# Side-chain swaps in a nanobody against a HicB family antitoxin

The target was a type II toxin-antitoxin system HicB family antitoxin from a Chloroflexota bacterium, possibly a single domain of it.

Target sequence: MRYTIVLEPEEDEVGGYAVSVPALPGCFSQGRTVDEALAHIREAIALHVGALRRDGERFPPDVTPIVAAVEVEPAEPQPVDATLFVDLDADEVPAGSLPG

Starting nanobody (VHH): QVQLQESGGGLVQAGGSLRLSCKASGITFSDYSNTWYRQAPGKERELVALISRKGDELTVDSVKGRFTISRDNVQNTVYLEMNNLKPEDTAVYYCNANNYKLKLHYWGQGTQVTVSS

The site included a helical stretch of the target from His40 to Asp55, a strand carrying Phe28 to Gln30, and loops bearing Leu24, Pro25, Glu57 and Pro60. Numbering runs sequentially along each chain and follows no antibody scheme, and every swap was in the binder.

Nothing was tested at the bench: all structures and effects on binding were computed. The starting nanobody, which the model could not place reliably on the target, served as the first working design.

## Variant 1: Asp56→Glu and Leu58→Asn

These CDR2 swaps lengthened an acid and made a hydrophobic residue polar, at positions with no established contacts. Together they likely left complex formation unaffected. The placement remained uncertain, and the starting design stayed.

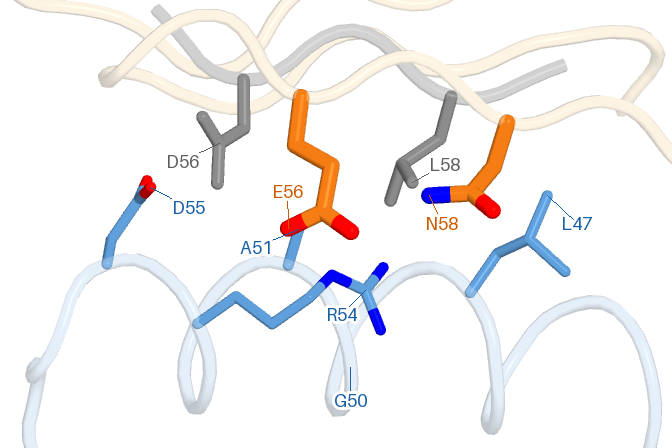
Asp56→Glu and Leu58→Asn near target Leu47, Arg54 and Asp55, with old side chains gray, new ones orange and target residues blue. Only one of the repeated predictions is pictured each time, with dashes for its possible hydrogen bonds; the description keeps to bonds found in a majority of the models.

## Variant 2: Thr35→Asp, Ser52→Lys and Asp56→Gly

This variant added an acid to CDR1 and, in CDR2, added a base and removed an acid. None of the old residues had a known partner. For predicted binding, the combination was detrimental, and it was dropped. With neither design reliably placed, contacts could not explain why.

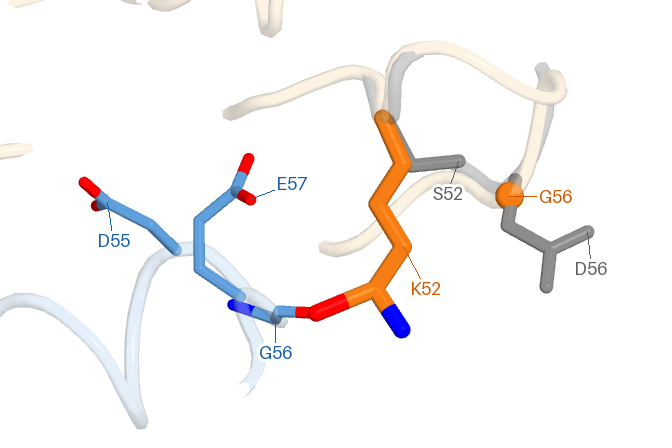
Ser52→Lys and Asp56→Gly near target Asp55, Gly56 and Glu57, with the old binder laid onto the new pose.

## Variant 3: Leu50→Thr and Asp56→Tyr

Two CDR2 residues, both without assignable contacts, gave way to a small polar side chain and an aromatic one. Introducing them brought a predicted decline in binding. Again there was no trustworthy pose to interpret, and neither was kept.

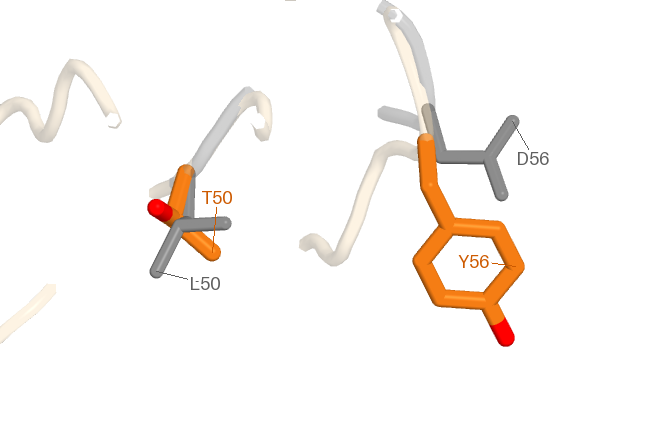
Leu50→Thr and Asp56→Tyr, with the old binder laid onto the new pose and no target residue close enough to draw.

## Variant 4: Arg53→Lys

This swap kept a positive charge in CDR2, where arginine had no defined partner. It likely favored complex formation and gave the new working design.

A credible pose emerged. Lys53 formed a salt bridge with target Glu57 and lay against target Asp55, hydrogen-bonding to it through the binder's backbone. A base suits this acidic patch, but arginine is basic too, so the contacts did not explain lysine's advantage.

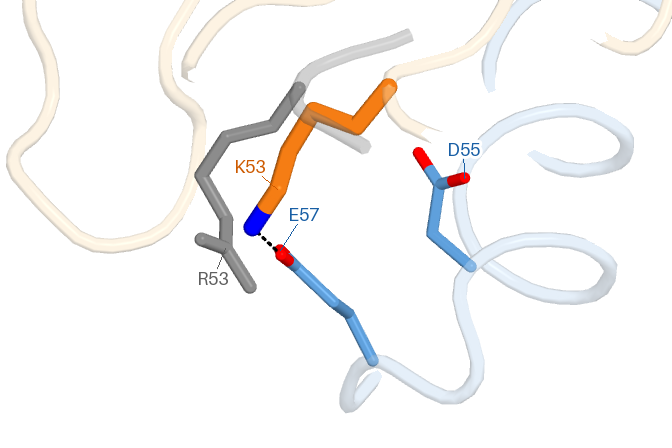
Arg53→Lys beside target Asp55 and Glu57.

## Variant 5: Leu50→Glu

Leu50 rested against His48 and Ala51 of the target helix. For modelled binding, glutamate here was severely detrimental, and leucine stayed. The pose became unreliable, probably because covering this largely nonpolar surface with a carboxylate costs water contacts that nothing repays.

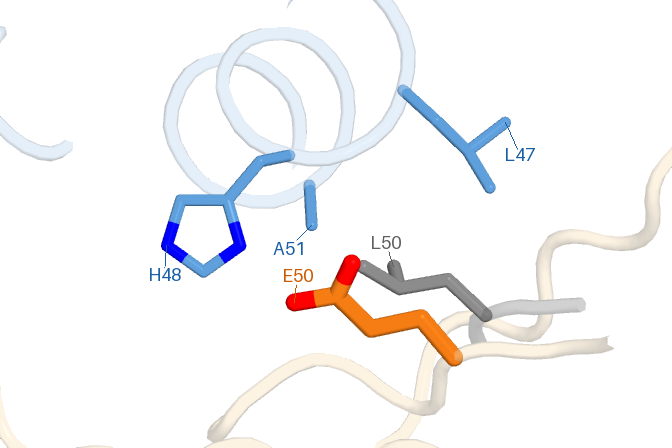
Leu50→Glu beside target Leu47, His48 and Ala51.

## Variant 6: Leu50→Ile, Leu58→Gly and Tyr100→Phe

Binder Leu50 touched target His48 and Ala51, and Leu58 touched target Leu47 and Ala51. In CDR3, Tyr100 lay against target Leu24, His48 and Leu52, with a hydrogen bond to His48. Making these swaps produced a large predicted improvement in binding, and all three entered the working design.

Ile50 additionally reached target Leu47, which Gly58 only grazed. Phe100 gave up the hydrogen bond but added target Pro25 and Pro60. In the framework, Glu44 and Arg45 gained contact with target Phe28, and Lys43 with target Glu10. A better nonpolar fit may have reseated the binder, though no single swap could be credited.

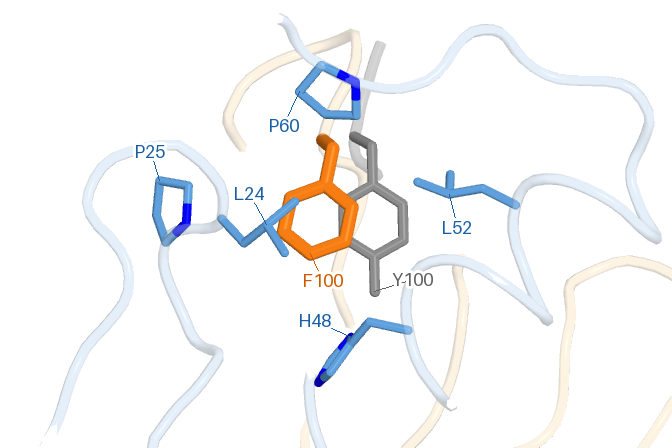
Tyr100→Phe among target Leu24, Pro25, His48, Leu52 and Pro60.

## Variant 7: Ile50→Val, Ser52→Asp, Asp56→Tyr and Thr59→Asn

Ile50 covered target Leu47, His48 and Ala51, while Ser52 touched target Ala51 and hydrogen-bonded to target Asp55. Asp56 met target Arg54, and Thr59 brushed the helix. The set likely disfavored complex formation strongly and was discarded. No dependable pose survived. Placing an acid beside target Asp55 was one plausible cause among the four swaps.

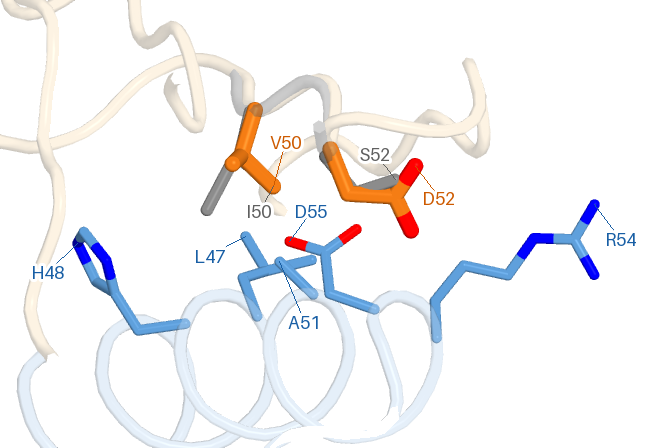
Ser52→Asp and Ile50→Val near target Leu47, His48, Ala51 and Asp55.

## Variant 8: Ile50→Thr, Ser52→Phe and Gly58→Asp

Ile50 and Ser52 sat against the target helix, and Gly58 just reached its Leu47. For predicted binding, this trio was highly detrimental and was not kept. The model could no longer place the binder. Threonine offered less nonpolar surface, and phenylalanine could not make serine's hydrogen bond, so either may have contributed.

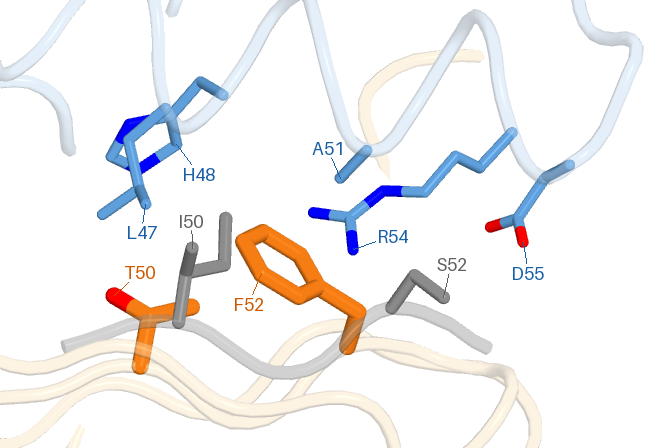
Ser52→Phe and Ile50→Thr near target Leu47, His48, Ala51 and Asp55.

## Variant 9: Ser33→Ala and Lys103→Asp

Ser33 in CDR1 lightly touched target Ala51 and Asp55, while Lys103 in CDR3 had no lasting contact. With both swaps came a predicted improvement in binding, and they were carried forward.

Ala33 made no consistent contact, and Asp103 only brushed target Pro25. Binder His105 now lay against that proline and hydrogen-bonded to its backbone, while binder Asn98 lost such a bond. Binder Lys43 also left target Glu10. The benefit may have been indirect, through a rearranged CDR3.

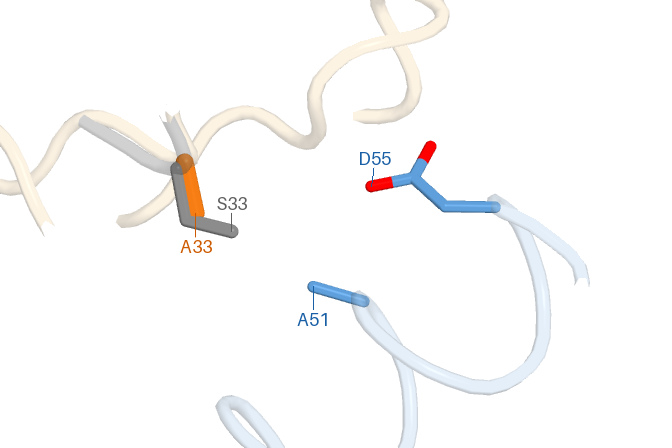
Ser33→Ala near target Ala51 and Asp55.

## Variant 10: Asp56→Gln, Gly58→Ser, Asn99→Ser and His105→Asn

Asp56 lay against target Arg54, Gly58 grazed target Leu47, Asn99 had no regular partner, and His105 held target Pro25. These swaps likely favored complex formation, and all four joined the working design.

Gln56 kept the contact with Arg54, and Ser58 met Leu47 more fully. Ser99 remained unengaged, while Asn105 preserved the hydrogen bond to the Pro25 backbone. Serine's added contact may have helped, but its share was not isolated.

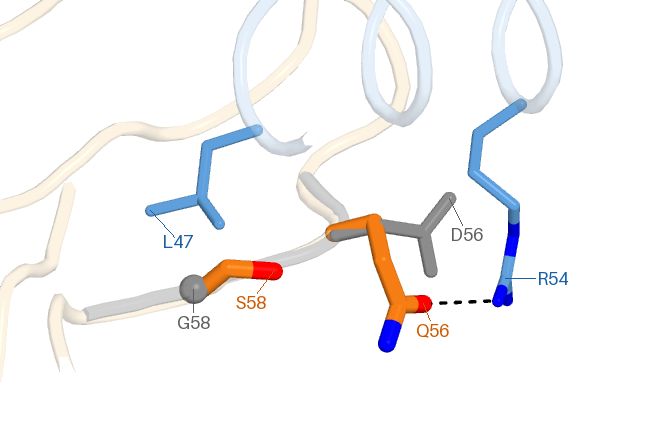
Asp56→Gln and Gly58→Ser beside target Arg54 and Leu47.

## Variant 11: Ser52→Ala, Gln56→Val, Phe100→Trp and Asn105→Ser

Ser52 and Asn105 hydrogen-bonded to target Asp55 and Pro25 respectively, Gln56 touched target Arg54, and Phe100 sat in its mostly nonpolar pocket. For computed binding, the set was very detrimental and was dropped.

The pose held, but both hydrogen bonds vanished. Val56 still met Arg54, whereas Trp100 lost Pro25, and binder Lys53 fitted less closely against target Glu57. Alanine lacks a hydroxyl and serine is shorter than asparagine, which probably explained the missing bonds.

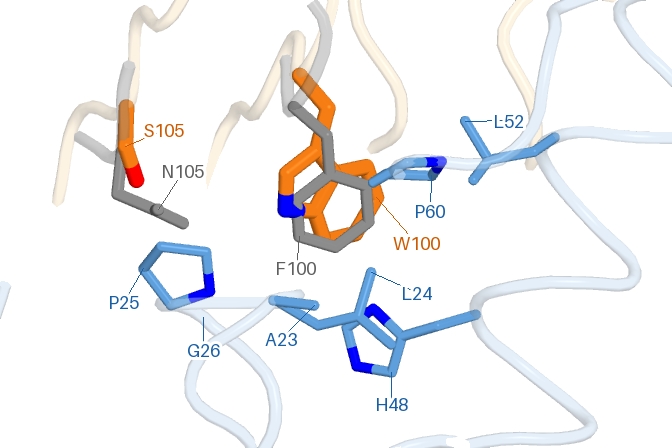
Phe100→Trp and Asn105→Ser near target Leu24, Pro25, His48, Leu52 and Pro60.

## Variant 12: Phe100→Arg

Phe100 contacted target Leu24, Pro25, His48, Leu52 and Pro60. Introducing arginine gave a steep predicted decline in binding, so phenylalanine stayed. This swap alone left the placement uncertain, suggesting that a pocket of leucines and prolines accommodated a ring far better than a flexible, charged chain.

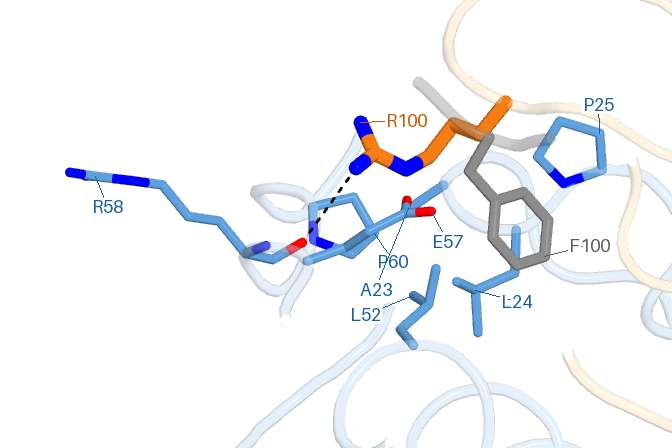
Phe100→Arg near target Leu24, Pro25, Leu52 and Pro60.

## Variant 13: Ser52→Asn, Gln56→Arg and Phe100→Tyr

The old residues engaged target Asp55, Arg54 and the Leu24 pocket, in that order. The swaps likely disfavored complex formation sharply and were set aside. No reliable pose remained. Arg56 may have been repelled by target Arg54, or Asn52 may have been too large. Tyrosine had fitted at position 100 earlier, so it was a less obvious cause.

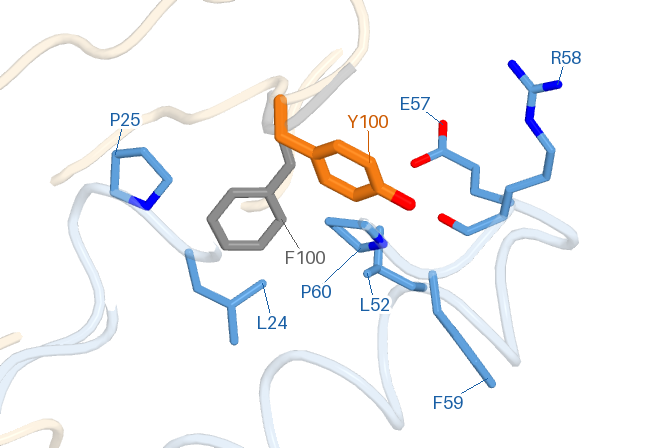
Phe100→Tyr near target Leu24, Pro25, Leu52 and Pro60, with the variant laid onto the earlier design's pose.

## Variant 14: Ser52→His and Gln56→Trp

Ser52 sat against target Ala51 and Asp55, with Gln56 against target Arg54. For predicted binding, two rings here were strongly detrimental, and neither was retained. The binder lost its defined placement, perhaps because the added bulk kept CDR2 from approaching the helix.

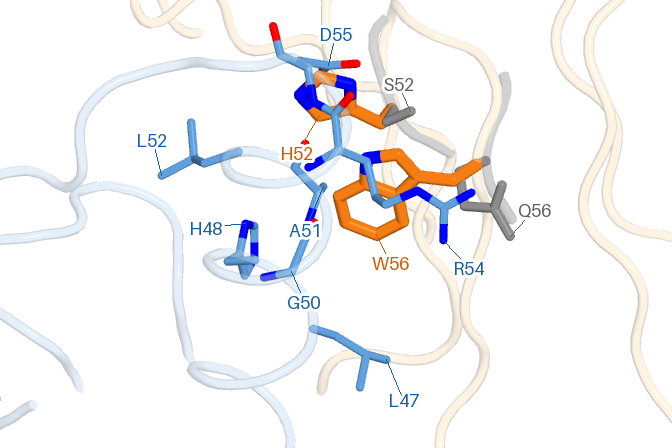
Ser52→His and Gln56→Trp near target Ala51, Arg54 and Asp55, with the variant laid onto the earlier design's pose.

## Variant 15: Ile50→Lys, Ser58→Met, Phe100→Leu and Asn105→Ser

Ile50 and Ser58 shared target Leu47, while Phe100 and Asn105 shared target Pro25. Introducing the four swaps caused a large fall in predicted binding, and the working design stood. The pose was uncertain. Lys50 echoed the earlier glutamate in putting charge on a largely nonpolar surface, though the CDR3 swaps could also have mattered.

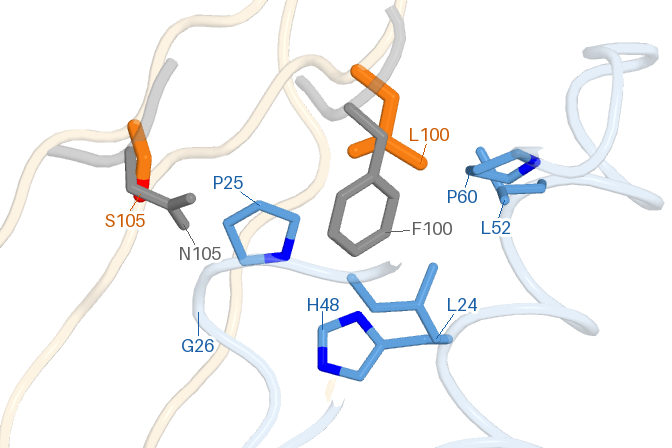
Phe100→Leu and Asn105→Ser near target Leu24, Pro25, His48 and Leu52, with the variant laid onto the earlier design's pose.

## Variant 16: Lys53→Arg and Lys54→Arg

Both lysines touched target Asp55 and hydrogen-bonded to it through their backbones, and Lys53 paired with target Glu57. The swaps likely left complex formation about unchanged, so the lysines stayed.

Both arginines kept the backbone bonds. Arg53 retained the Glu57 salt bridge and added one to Asp55, along with a hydrogen bond to its backbone. These extras brought no evident benefit. In this setting either base seemed adequate, so lysine's earlier advantage was not general.

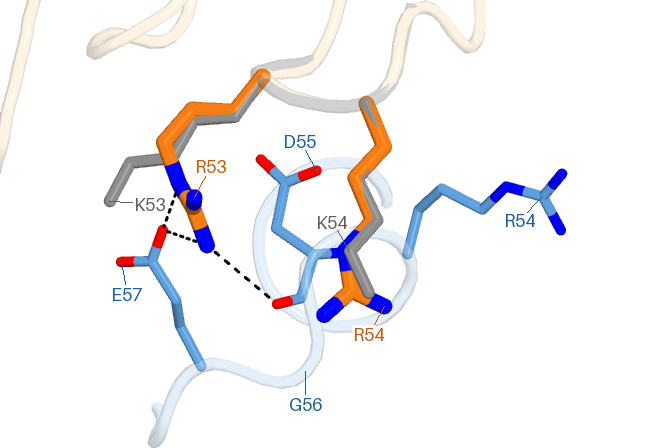
Lys53→Arg and Lys54→Arg beside target Asp55 and Glu57.

## Variant 17: Ile50→Val, Thr59→Arg, Asp103→Glu and Asn105→Ser

Ile50 spanned target Leu47, His48 and Ala51, and Thr59 skimmed that leucine. Asp103 brushed target Pro25, to which Asn105 hydrogen-bonded. For modelled binding, the combination was deeply detrimental and was rejected.

Val50 reached only Leu47, and Arg59 just grazed target Glu43 and Leu47. Glu103 and Ser105 made no lasting contact, and binder Trp107 left target Phe28. Shortening the side chains at 50 and 105 probably loosened separate parts of the interface.

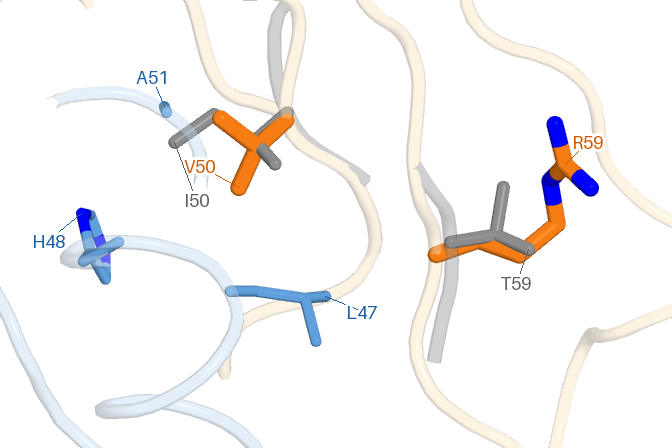
Ile50→Val and Thr59→Arg near target Leu47, His48 and Ala51.

## Variant 18: Lys53→Tyr, Gln56→Glu and Asn105→Arg

Lys53 paired with target Glu57, Gln56 met target Arg54, and Asn105 bonded to target Pro25. Introducing these swaps led to a large predicted decline in binding, and none was kept. No convincing pose remained. Removing a base and adding an acid near target Asp55 and Glu57 may have hurt, as may the long arginine at 105.

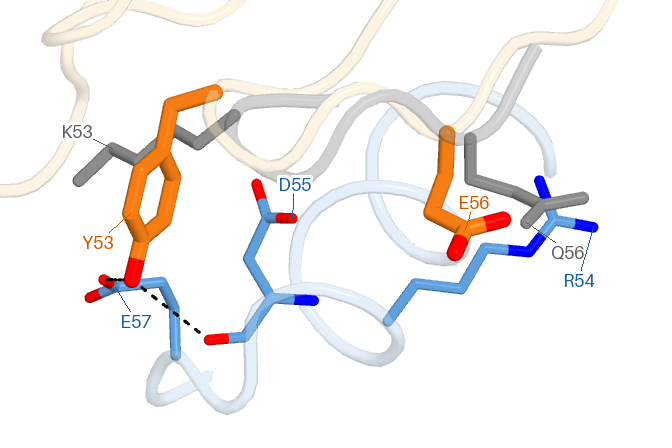
Lys53→Tyr and Gln56→Glu near target Arg54, Asp55 and Glu57.

## The final design

The best design overall was variant 10, with a confidently modelled interface and far better predicted binding than the start. It carried Ser33→Ala, Leu50→Ile, Arg53→Lys, Asp56→Gln, Leu58→Ser, Asn99→Ser, Tyr100→Phe, Lys103→Asp and His105→Asn.

Final sequence: QVQLQESGGGLVQAGGSLRLSCKASGITFSDYANTWYRQAPGKERELVAIISKKGQESTVDSVKGRFTISRDNVQNTVYLEMNNLKPEDTAVYYCNANSFKLDLNYWGQGTQVTVSS

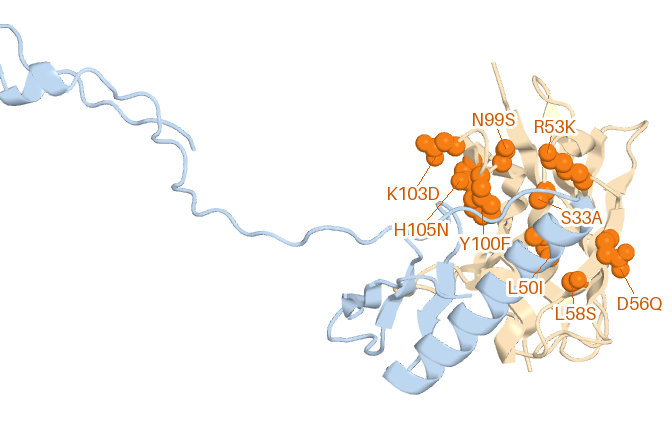
The whole final complex, with the target pale blue, the binder pale orange and side chains that differ from the start as orange spheres.

## What this target wants from a binder

The predictions favored two hydrophobic anchors: isoleucine at binder position 50, against target Leu47, His48 and Ala51, and phenylalanine at 100, among target Leu24, Pro25, His48, Leu52 and Pro60.

Around them, the models favored a small hydrogen-bonding serine at 52 and a base at 53, facing target Asp55 and Glu57, with the backbones of 53 and 54 also bonding to Asp55. Position 105 suited a side chain able to reach the target's Pro25 backbone, as asparagine and histidine did. Gln56 and Ser58 added contacts along the helix.

The unchanged framework also carried much of the modelled interface. Binder Tyr37, Glu44, Arg45 and Trp107 surrounded target Phe28, Arg45 paired backbone to backbone with target Ser29, and binder Leu47 met target Ala44 and Leu47.

The clearest things to avoid, each shown by a single swap, were glutamate at 50 and arginine at 100. Evidence from combined swaps also argued, less firmly, against smaller residues at 50, replacing Ser52, removing the charge at 53, and serine at 105.